The target was the YcgL domain-containing protein WN56_02940, from Gammaproteobacteria.

Target sequence: MYCAIYRSKKKEGTYLYLAEKDKFDDVPEALMNSFGQPEFAMMINLDKRDKLAVVDINKVKQSLQSDGFFVQLPPPPDAALQAIRNKNEKL

Starting minibinder sequence: SERERKRLIYTTQLIMIIQFFQRTAKDFYNDLKNNGGKISKEKTELYMRELGEIYNEIVRVYKKLKAQ

Folding the sequences together gives this model.
Amino acid sequence: MYCAIYRSKKKEGTYLYLAEKDKFDDVPEALMNSFGQPEFAMMINLDKRDKLAVVDINKVKQSLQSDGFFVQLPPPPDAALQAIRNKNEKL
Amino acid sequence: SERERKRLIYTTQLIMIIQFFQRTAKDFYNDLKNNGGKISKEKTELYMRELGEIYNEIVRVYKKLKAQ
């Protein structure tokens, strides 16, 4: 399964995955308004079953199949702060 | 701090995008190896375009990280 990945200028760190390049029809209008003008970044093949460090590839595939898109948010502030806090508190 | 948060965001993105590069390069290598270097011009150009796109995104994210 190939997908097209787009970056957001408006929402730094956010990526939009589409099942088909330039096919935004299935993306909710509110999401596109929040995301802003999509900028194409890359095509990737998801059929390789390697575990990815940041994104759950099975979740991406499921979302592309069921919804036609997947949104990858940057780490939320709480998760990023928690990771830093845990590291600093490690004995 | 906001600086540390942004550095974490961009570092996390670099890890992901570098993994995409690694996987695409491995596929290209395996196709070459498994076919004795006999892959079509079209397939070769597709791999090179995909690697180029991923590389450009690596560079873009690195510039953001460096600016922090």

All structures and binding changes described here were computed predictions, not measurements.

Step 1 applied E50D/E57A to the starting sequence, the initial working design, and predicted binding afterward was far weaker. On the binder's second helix, Glu50 had hydrogen-bonded to target Tyr2, while Glu57 had formed a salt bridge with target Arg7 and a hydrogen bond to Tyr15. Aspartate shortened the first side chain, and alanine removed the acidic group of the second. The variant could not be placed reliably on the target, and either substitution could have been responsible.

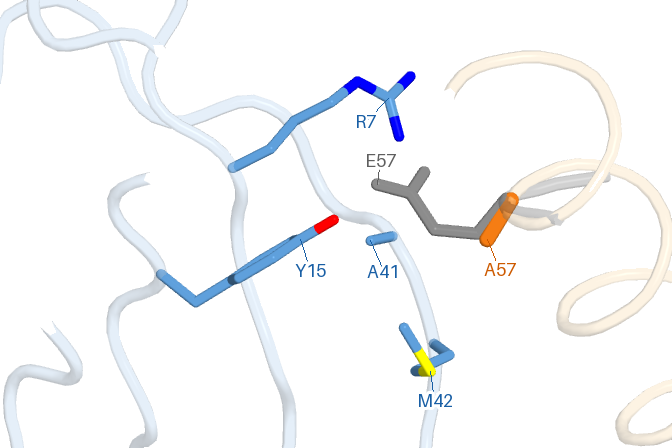
E57A overlaid on the working design's pose, with the old side chain in gray, the new in orange, and target Arg7, Tyr15 and Met42 in blue. Dashes in these pictures mark polar contacts in a single prediction; the description keeps to bonds found in a majority of the models.

In step 2, modelled engagement of the target by the M16Y/I54W variant waned sharply. Met16, on the binder's first helix, had nestled against target Tyr15, Val54 and Gln72, and Ile54, on the second, had met target Met42. No dependable binding arrangement emerged. Bulky, rigid rings may have crowded either site, but their effects could not be separated.

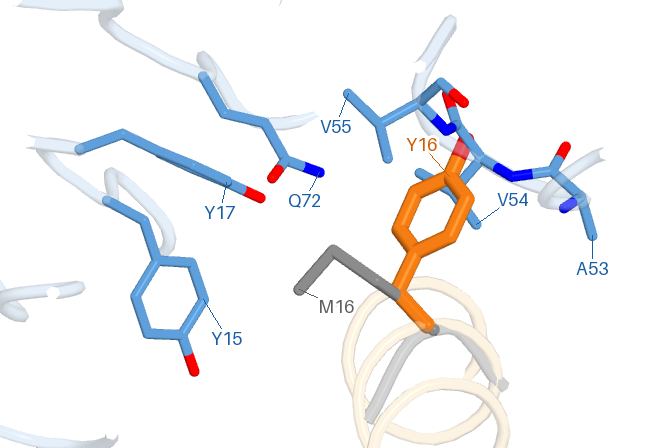
M16Y overlaid on the working design's pose, near target Tyr15, Val54 and Gln72.

Step 3 set E50I against the working design, and the predicted advantage lay heavily with the working design. Binder Glu50 had both leaned on target Tyr2 and hydrogen-bonded to it. Isoleucine offered a nonpolar surface but nothing to accept that bond, and the variant's position became uncertain. Hydrophobic contact alone was apparently not enough here.

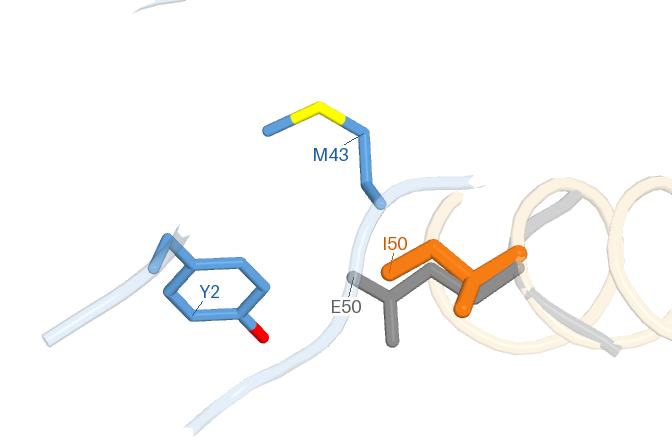
E50I overlaid on the working design's pose, near target Tyr2 and Met43.

The D27Y variant of step 4 was predicted to bind the target far worse. Asp27, on the binder's first helix, had rested against target Lys48. Replacing a small acid with a large neutral ring may have cost a favorable charge near the lysine or taken up too much room. The modelled complex was too uncertain to tell which.

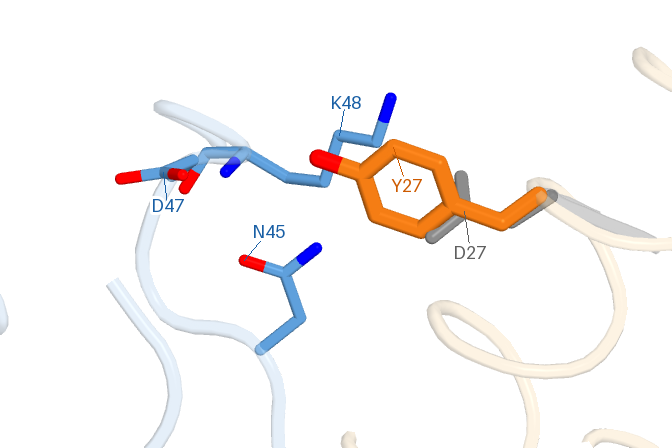
D27Y overlaid on the working design's pose, near target Asn45, Asp47 and Lys48.

Computed binding after F20N/R60M, in step 5, was much weaker. Phe20, on the binder's first helix, had sat in a hydrophobic patch formed by target Ile5, Met42, Ile44 and Leu52. Arg60, on the second helix, had lain against target Arg7, another positive residue. Methionine removed that pairing of like charges, but the double variant found no reliable fit, so any relief was not evident.

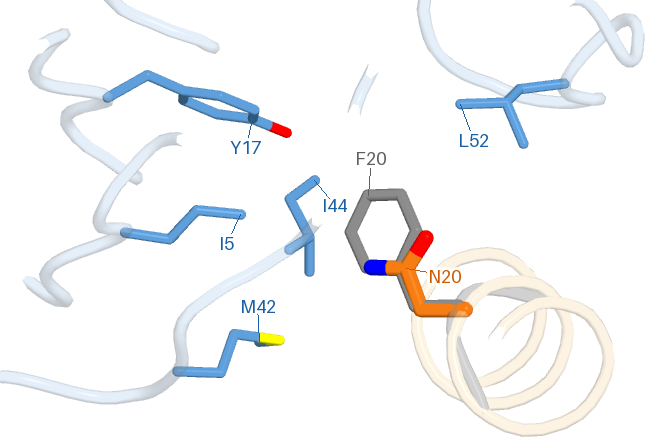
F20N overlaid on the working design's pose, near target Ile5, Met42, Ile44 and Leu52.

Step 6 tried F20N/E57L, and predicted engagement of the target fell steeply. The binder again lost its Phe20 ring, this time together with the Glu57 carboxylate that had held target Arg7 and Tyr15. Leucine could supply neither a salt bridge nor a side-chain hydrogen bond. The complex was poorly defined, and the cost of each substitution remained unclear.

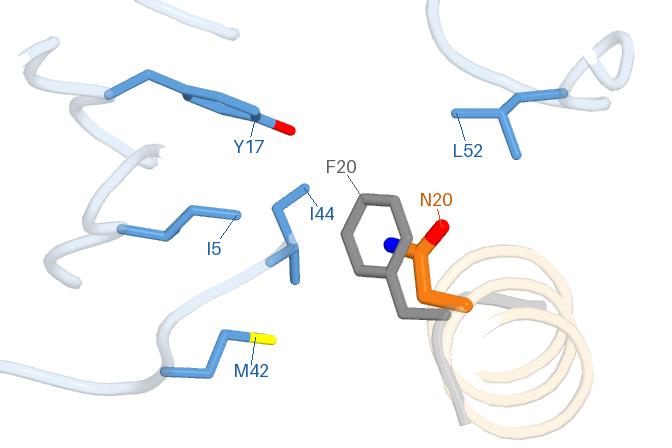
F20N from the F20N/E57L variant, overlaid near target Ile5, Tyr17 and Met42.

Step 7 compared F20N alone with the working design, and the prediction strongly favored the working design. This substitution was enough by itself to leave the binder without a trustworthy placement. Small, polar asparagine was probably a poor cover for the target's hydrophobic patch. It also followed that the previous two steps said little about R60M or E57L, since each had been paired with a change that was damaging on its own.

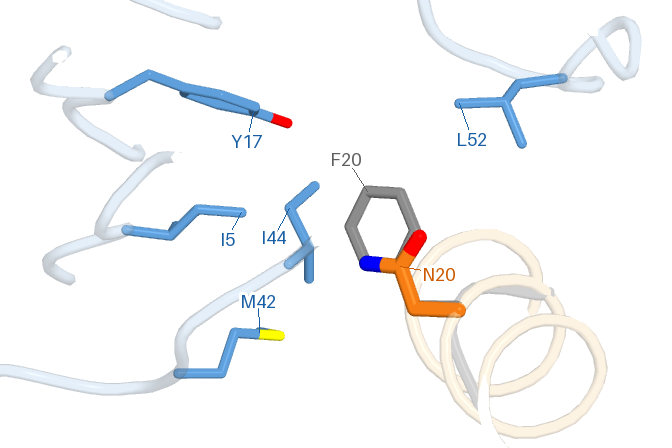
The single substitution F20N, overlaid near target Ile5, Met42, Ile44 and Leu52.

In step 8, the I9F/E57D variant was expected to bind far worse. Ile9, on the binder's first helix, had touched target Pro74, and phenylalanine added bulk there. Aspartate kept the charge of binder Glu57 but had less reach toward target Arg7 and Tyr15. With no credible structure of the complex, neither change could be singled out.

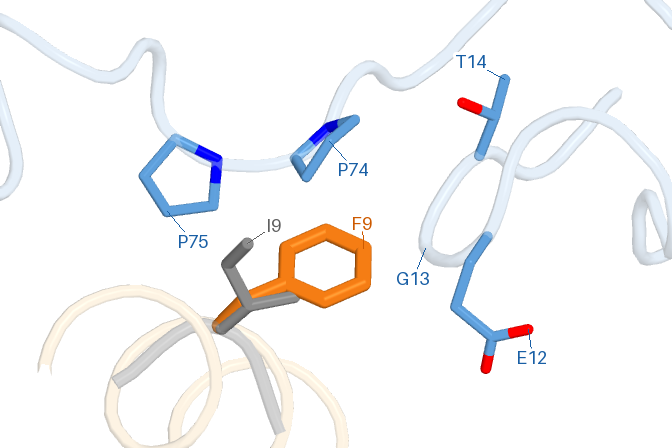
I9F overlaid on the working design's pose, near target Glu12, Pro74 and Pro75.

Predicted binding after F20S/E53A, in step 9, was far weaker. Glu53, on the binder's second helix, had lain across target Phe40 and Met42 and hydrogen-bonded to the backbone of Met43. Alanine could not make that bond, and serine offered little in place of the binder's Phe20 ring. Both substitutions trimmed side chains around target Met42, and the binding geometry became doubtful.

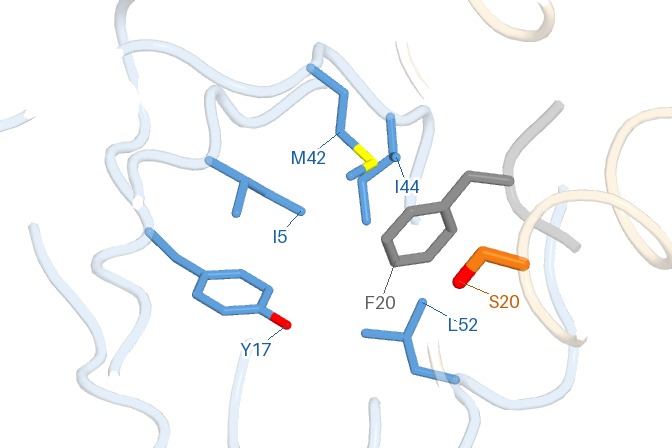
F20S with target Ile5, Tyr17, Met42, Ile44 and Leu52.

With F20I in step 10, modelled engagement dropped greatly. Isoleucine kept binder position 20 hydrophobic, yet it gave no more certain a complex than asparagine had. The patch around target Ile5 and Ile44 therefore seemed to need the size or flat shape of phenylalanine as well as its nonpolar character. The starting sequence remained the working design.

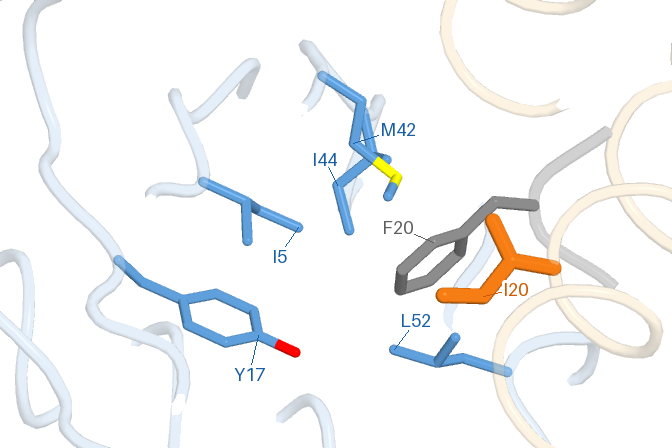
F20I with target Ile5, Tyr17, Met42, Ile44 and Leu52.

Step 11 weighed Q19D against the working design, and a large predicted advantage went to the variant. Gln19, on the binder's first helix, had touched target Leu52 and hydrogen-bonded to the backbone of Ala53. Asp19 instead formed a salt bridge with target Arg49 and rested against Ala53, and this new charge pair was the likeliest source of the gain.

Elsewhere, binder Gln13 gained hydrogen bonds to target Glu12 and Tyr15, while binder Tyr10 lost its bond to Glu12. Binder Met16 and Phe20 drew away from target Gln72 and Leu52, respectively. Q19D was carried forward into the working design.

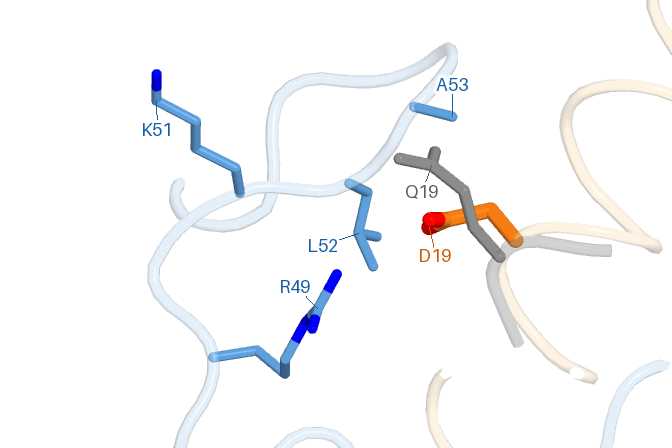
Q19D with target Arg49, Lys51, Leu52 and Ala53.

The E50M variant of step 12 bound far worse in the prediction. Methionine was close to glutamate in length and flexibility, but it was a poor replacement in the hydrogen bond from binder position 50 to target Tyr2. The variant had no convincing placement. Together with E50I, this suggested that the polar tip of Glu50 mattered.

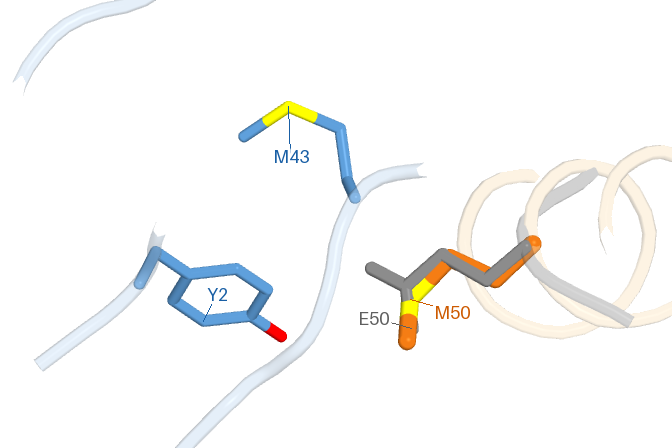
E50M overlaid on the working design's pose, near target Tyr2 and Met43.

In step 13, computed binding after R60Q was much weaker. Although binder Arg60 sat close to the like charge of target Arg7, in the working design it also formed a salt bridge with target Glu12. Neutral glutamine gave up both relationships, and the complex became uncertain. The attraction had plausibly outweighed the repulsion.

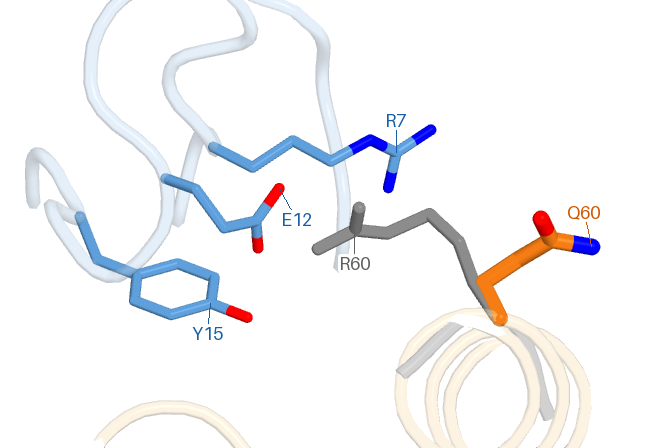
R60Q overlaid on the working design's pose, near target Arg7, Glu12 and Tyr15.

Step 14 made the substitution R60E, and predicted engagement of the target waned markedly. An acid might have paired with target Arg7, but binder Glu60 found no lasting partner. The bridge to target Glu12 was gone, and the two acids may have repelled each other. Binder Gln13 also lost its hydrogen bond to Glu12, and binder Ile54 its contact with target Ile44.

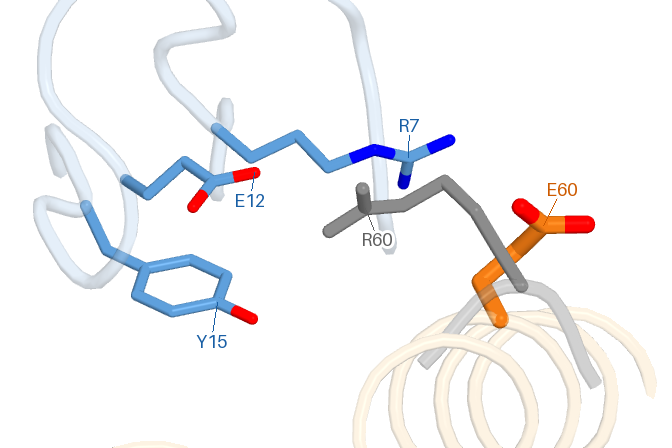
R60E with target Arg7, Glu12 and Tyr15.

Step 15 matched R23G against the working design, and the variant had the advantage in predicted binding. Arg23, on the binder's first helix, had pressed against target Arg49, bringing two positive charges together. Gly23 only grazed that residue. Binder Asp19 gained hydrogen bonds from its own backbone to Arg49 and to the backbone of target Ala53, while binder Phe20 reached target Tyr17.

Glycine usually costs a helix some stability, but removing charge and bulk here probably let Arg49 settle against the binder. R23G joined Q19D in the working design.

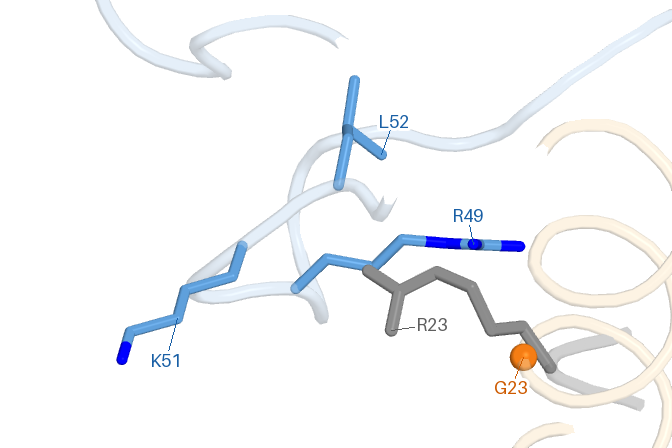
R23G with target Arg49, Lys51 and Leu52.

In step 16, the R60D variant was predicted to bind the target worse. Like glutamate before it, aspartate made no consistent target contact and gave up the salt bridge to target Glu12. Binder Lys64 also lost touch with Glu12, although binder Tyr10 gained a hydrogen bond to it. All the single substitutions at position 60 thus pointed toward keeping the positive side chain.

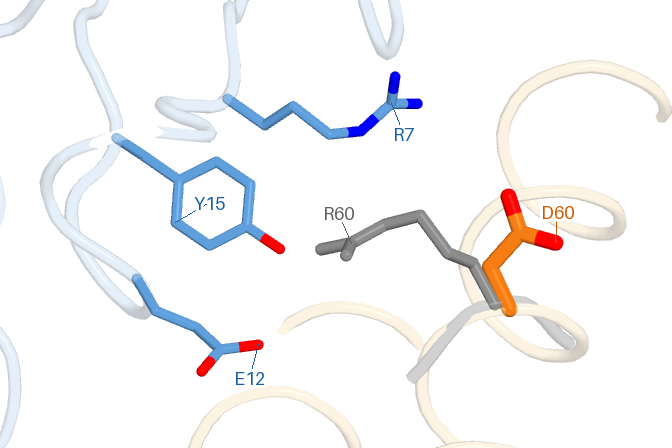
R60D with target Arg7, Glu12 and Tyr15.

Modelled binding after D27N/V61W, in step 17, was weaker. Binder Asn27 stayed against target Lys48 but lacked aspartate's charge. On the second helix, Val61 had scarcely reached target Tyr15, whereas Trp61 hydrogen-bonded to it and touched Gly13. The binder's first helix gained some contacts, but its Ile9, Tyr10 and Thr12 parted from target Pro74, Glu12 and Val54, respectively. Either the lost charge or a shift around the large ring could have outweighed the new interactions.

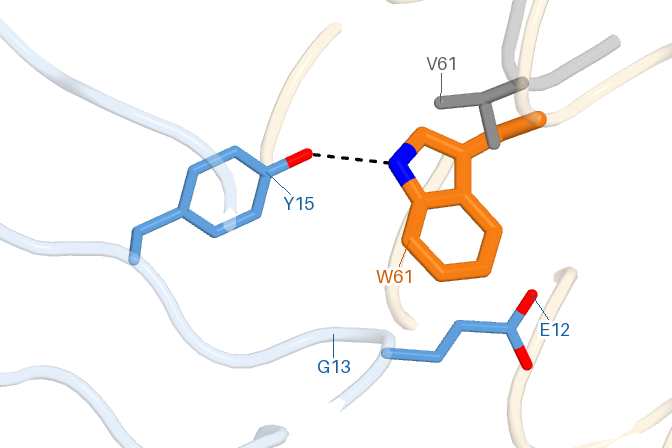
V61W with target Glu12, Gly13 and Tyr15.

In step 18, predicted engagement of the target by the I17L/L46R variant intensified. On the binder's first helix, Leu17 lay against target Met42 as isoleucine had. On the second, Leu46 had only brushed target Tyr2, whereas the longer, polar Arg46 hydrogen-bonded to it. The gain came despite some losses, including a salt bridge between binder Asp31 and target Lys48 and the contact of binder Phe20 with target Tyr17. The new bond or a better fit at Met42 may have helped, but neither substitution was tested alone. Both were carried forward.

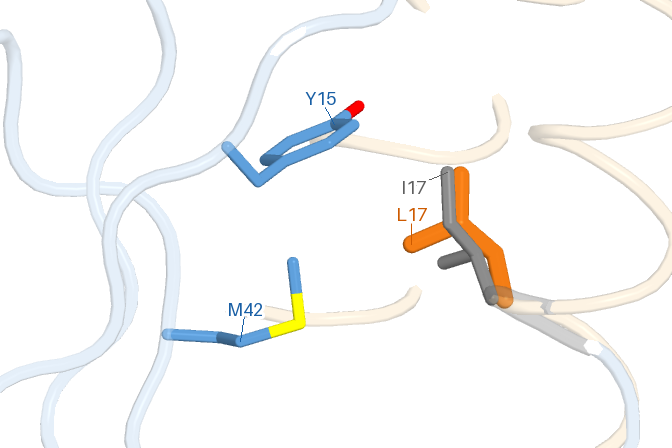
I17L with target Tyr15 and Met42.

Step 19 set E57D against the working design, and the working design held the predicted advantage. Binder Asp57 kept the salt bridge to target Arg7, the hydrogen bond to Tyr15 and the contact with Met42, but it no longer packed against Tyr15. Glutamate's extra methylene group seemed to provide useful surface contact beyond delivering the charge.

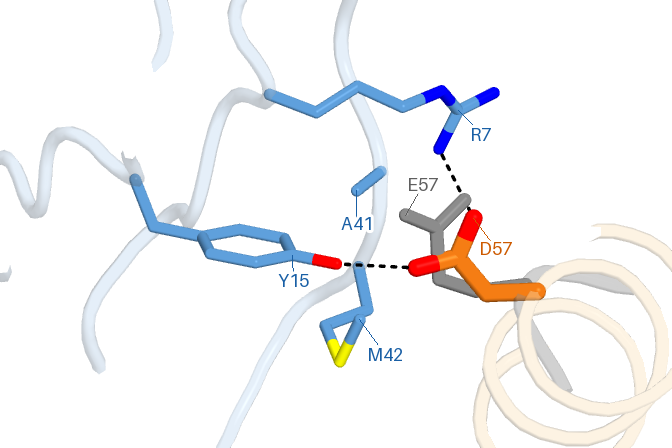
E57D with target Arg7, Tyr15, Ala41 and Met42.

The best design overall was that of step 18, carrying I17L/Q19D/R23G/L46R. It was predicted to bind far better than the start, and its interface was modelled with confidence.

Final sequence: SERERKRLIYTTQLIMLIDFFQGTAKDFYNDLKNNGGKISKEKTERYMRELGEIYNEIVRVYKKLKAQ

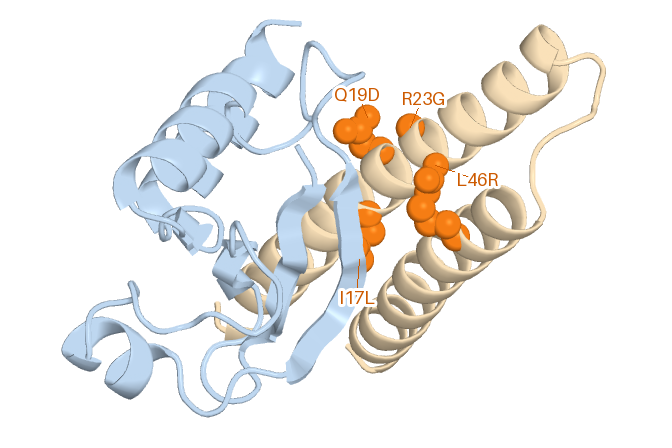
The whole final complex, with the target in pale blue, the binder in pale orange, and side chains that differ from the start as orange spheres.

Against this target, the predictions favored a hydrophobic center bordered by well-matched polar groups. At the center, binder position 20 needed phenylalanine, among the residues tried, to cover target Ile5, Met42, Ile44 and Leu52. Binder Met16, Leu17 and Ile54 supplied the neighboring nonpolar contacts, though their individual contributions were not isolated.

Around that center, the predictions preferred aspartate at binder position 19 to pair with target Arg49, and tiny, uncharged glycine over arginine at position 23. They favored full-length glutamate at 57 for target Arg7 and Tyr15, arginine at 60 for target Glu12, and aspartate at 27 beside target Lys48. Target Tyr2 was best served by a hydrogen bond from binder Glu50, possibly aided by Arg46.

The changes to avoid, by the same predictions, were smaller or polar residues at binder position 20, nonpolar ones at 50, a shorter acid at 57, glutamine or an acid at 60, and a bulky ring at 27. Like charges had to be judged by their surroundings: replacing binder Arg23, which faced only a target arginine, improved predicted binding, whereas replacing Arg60, which also held a salt bridge, weakened it.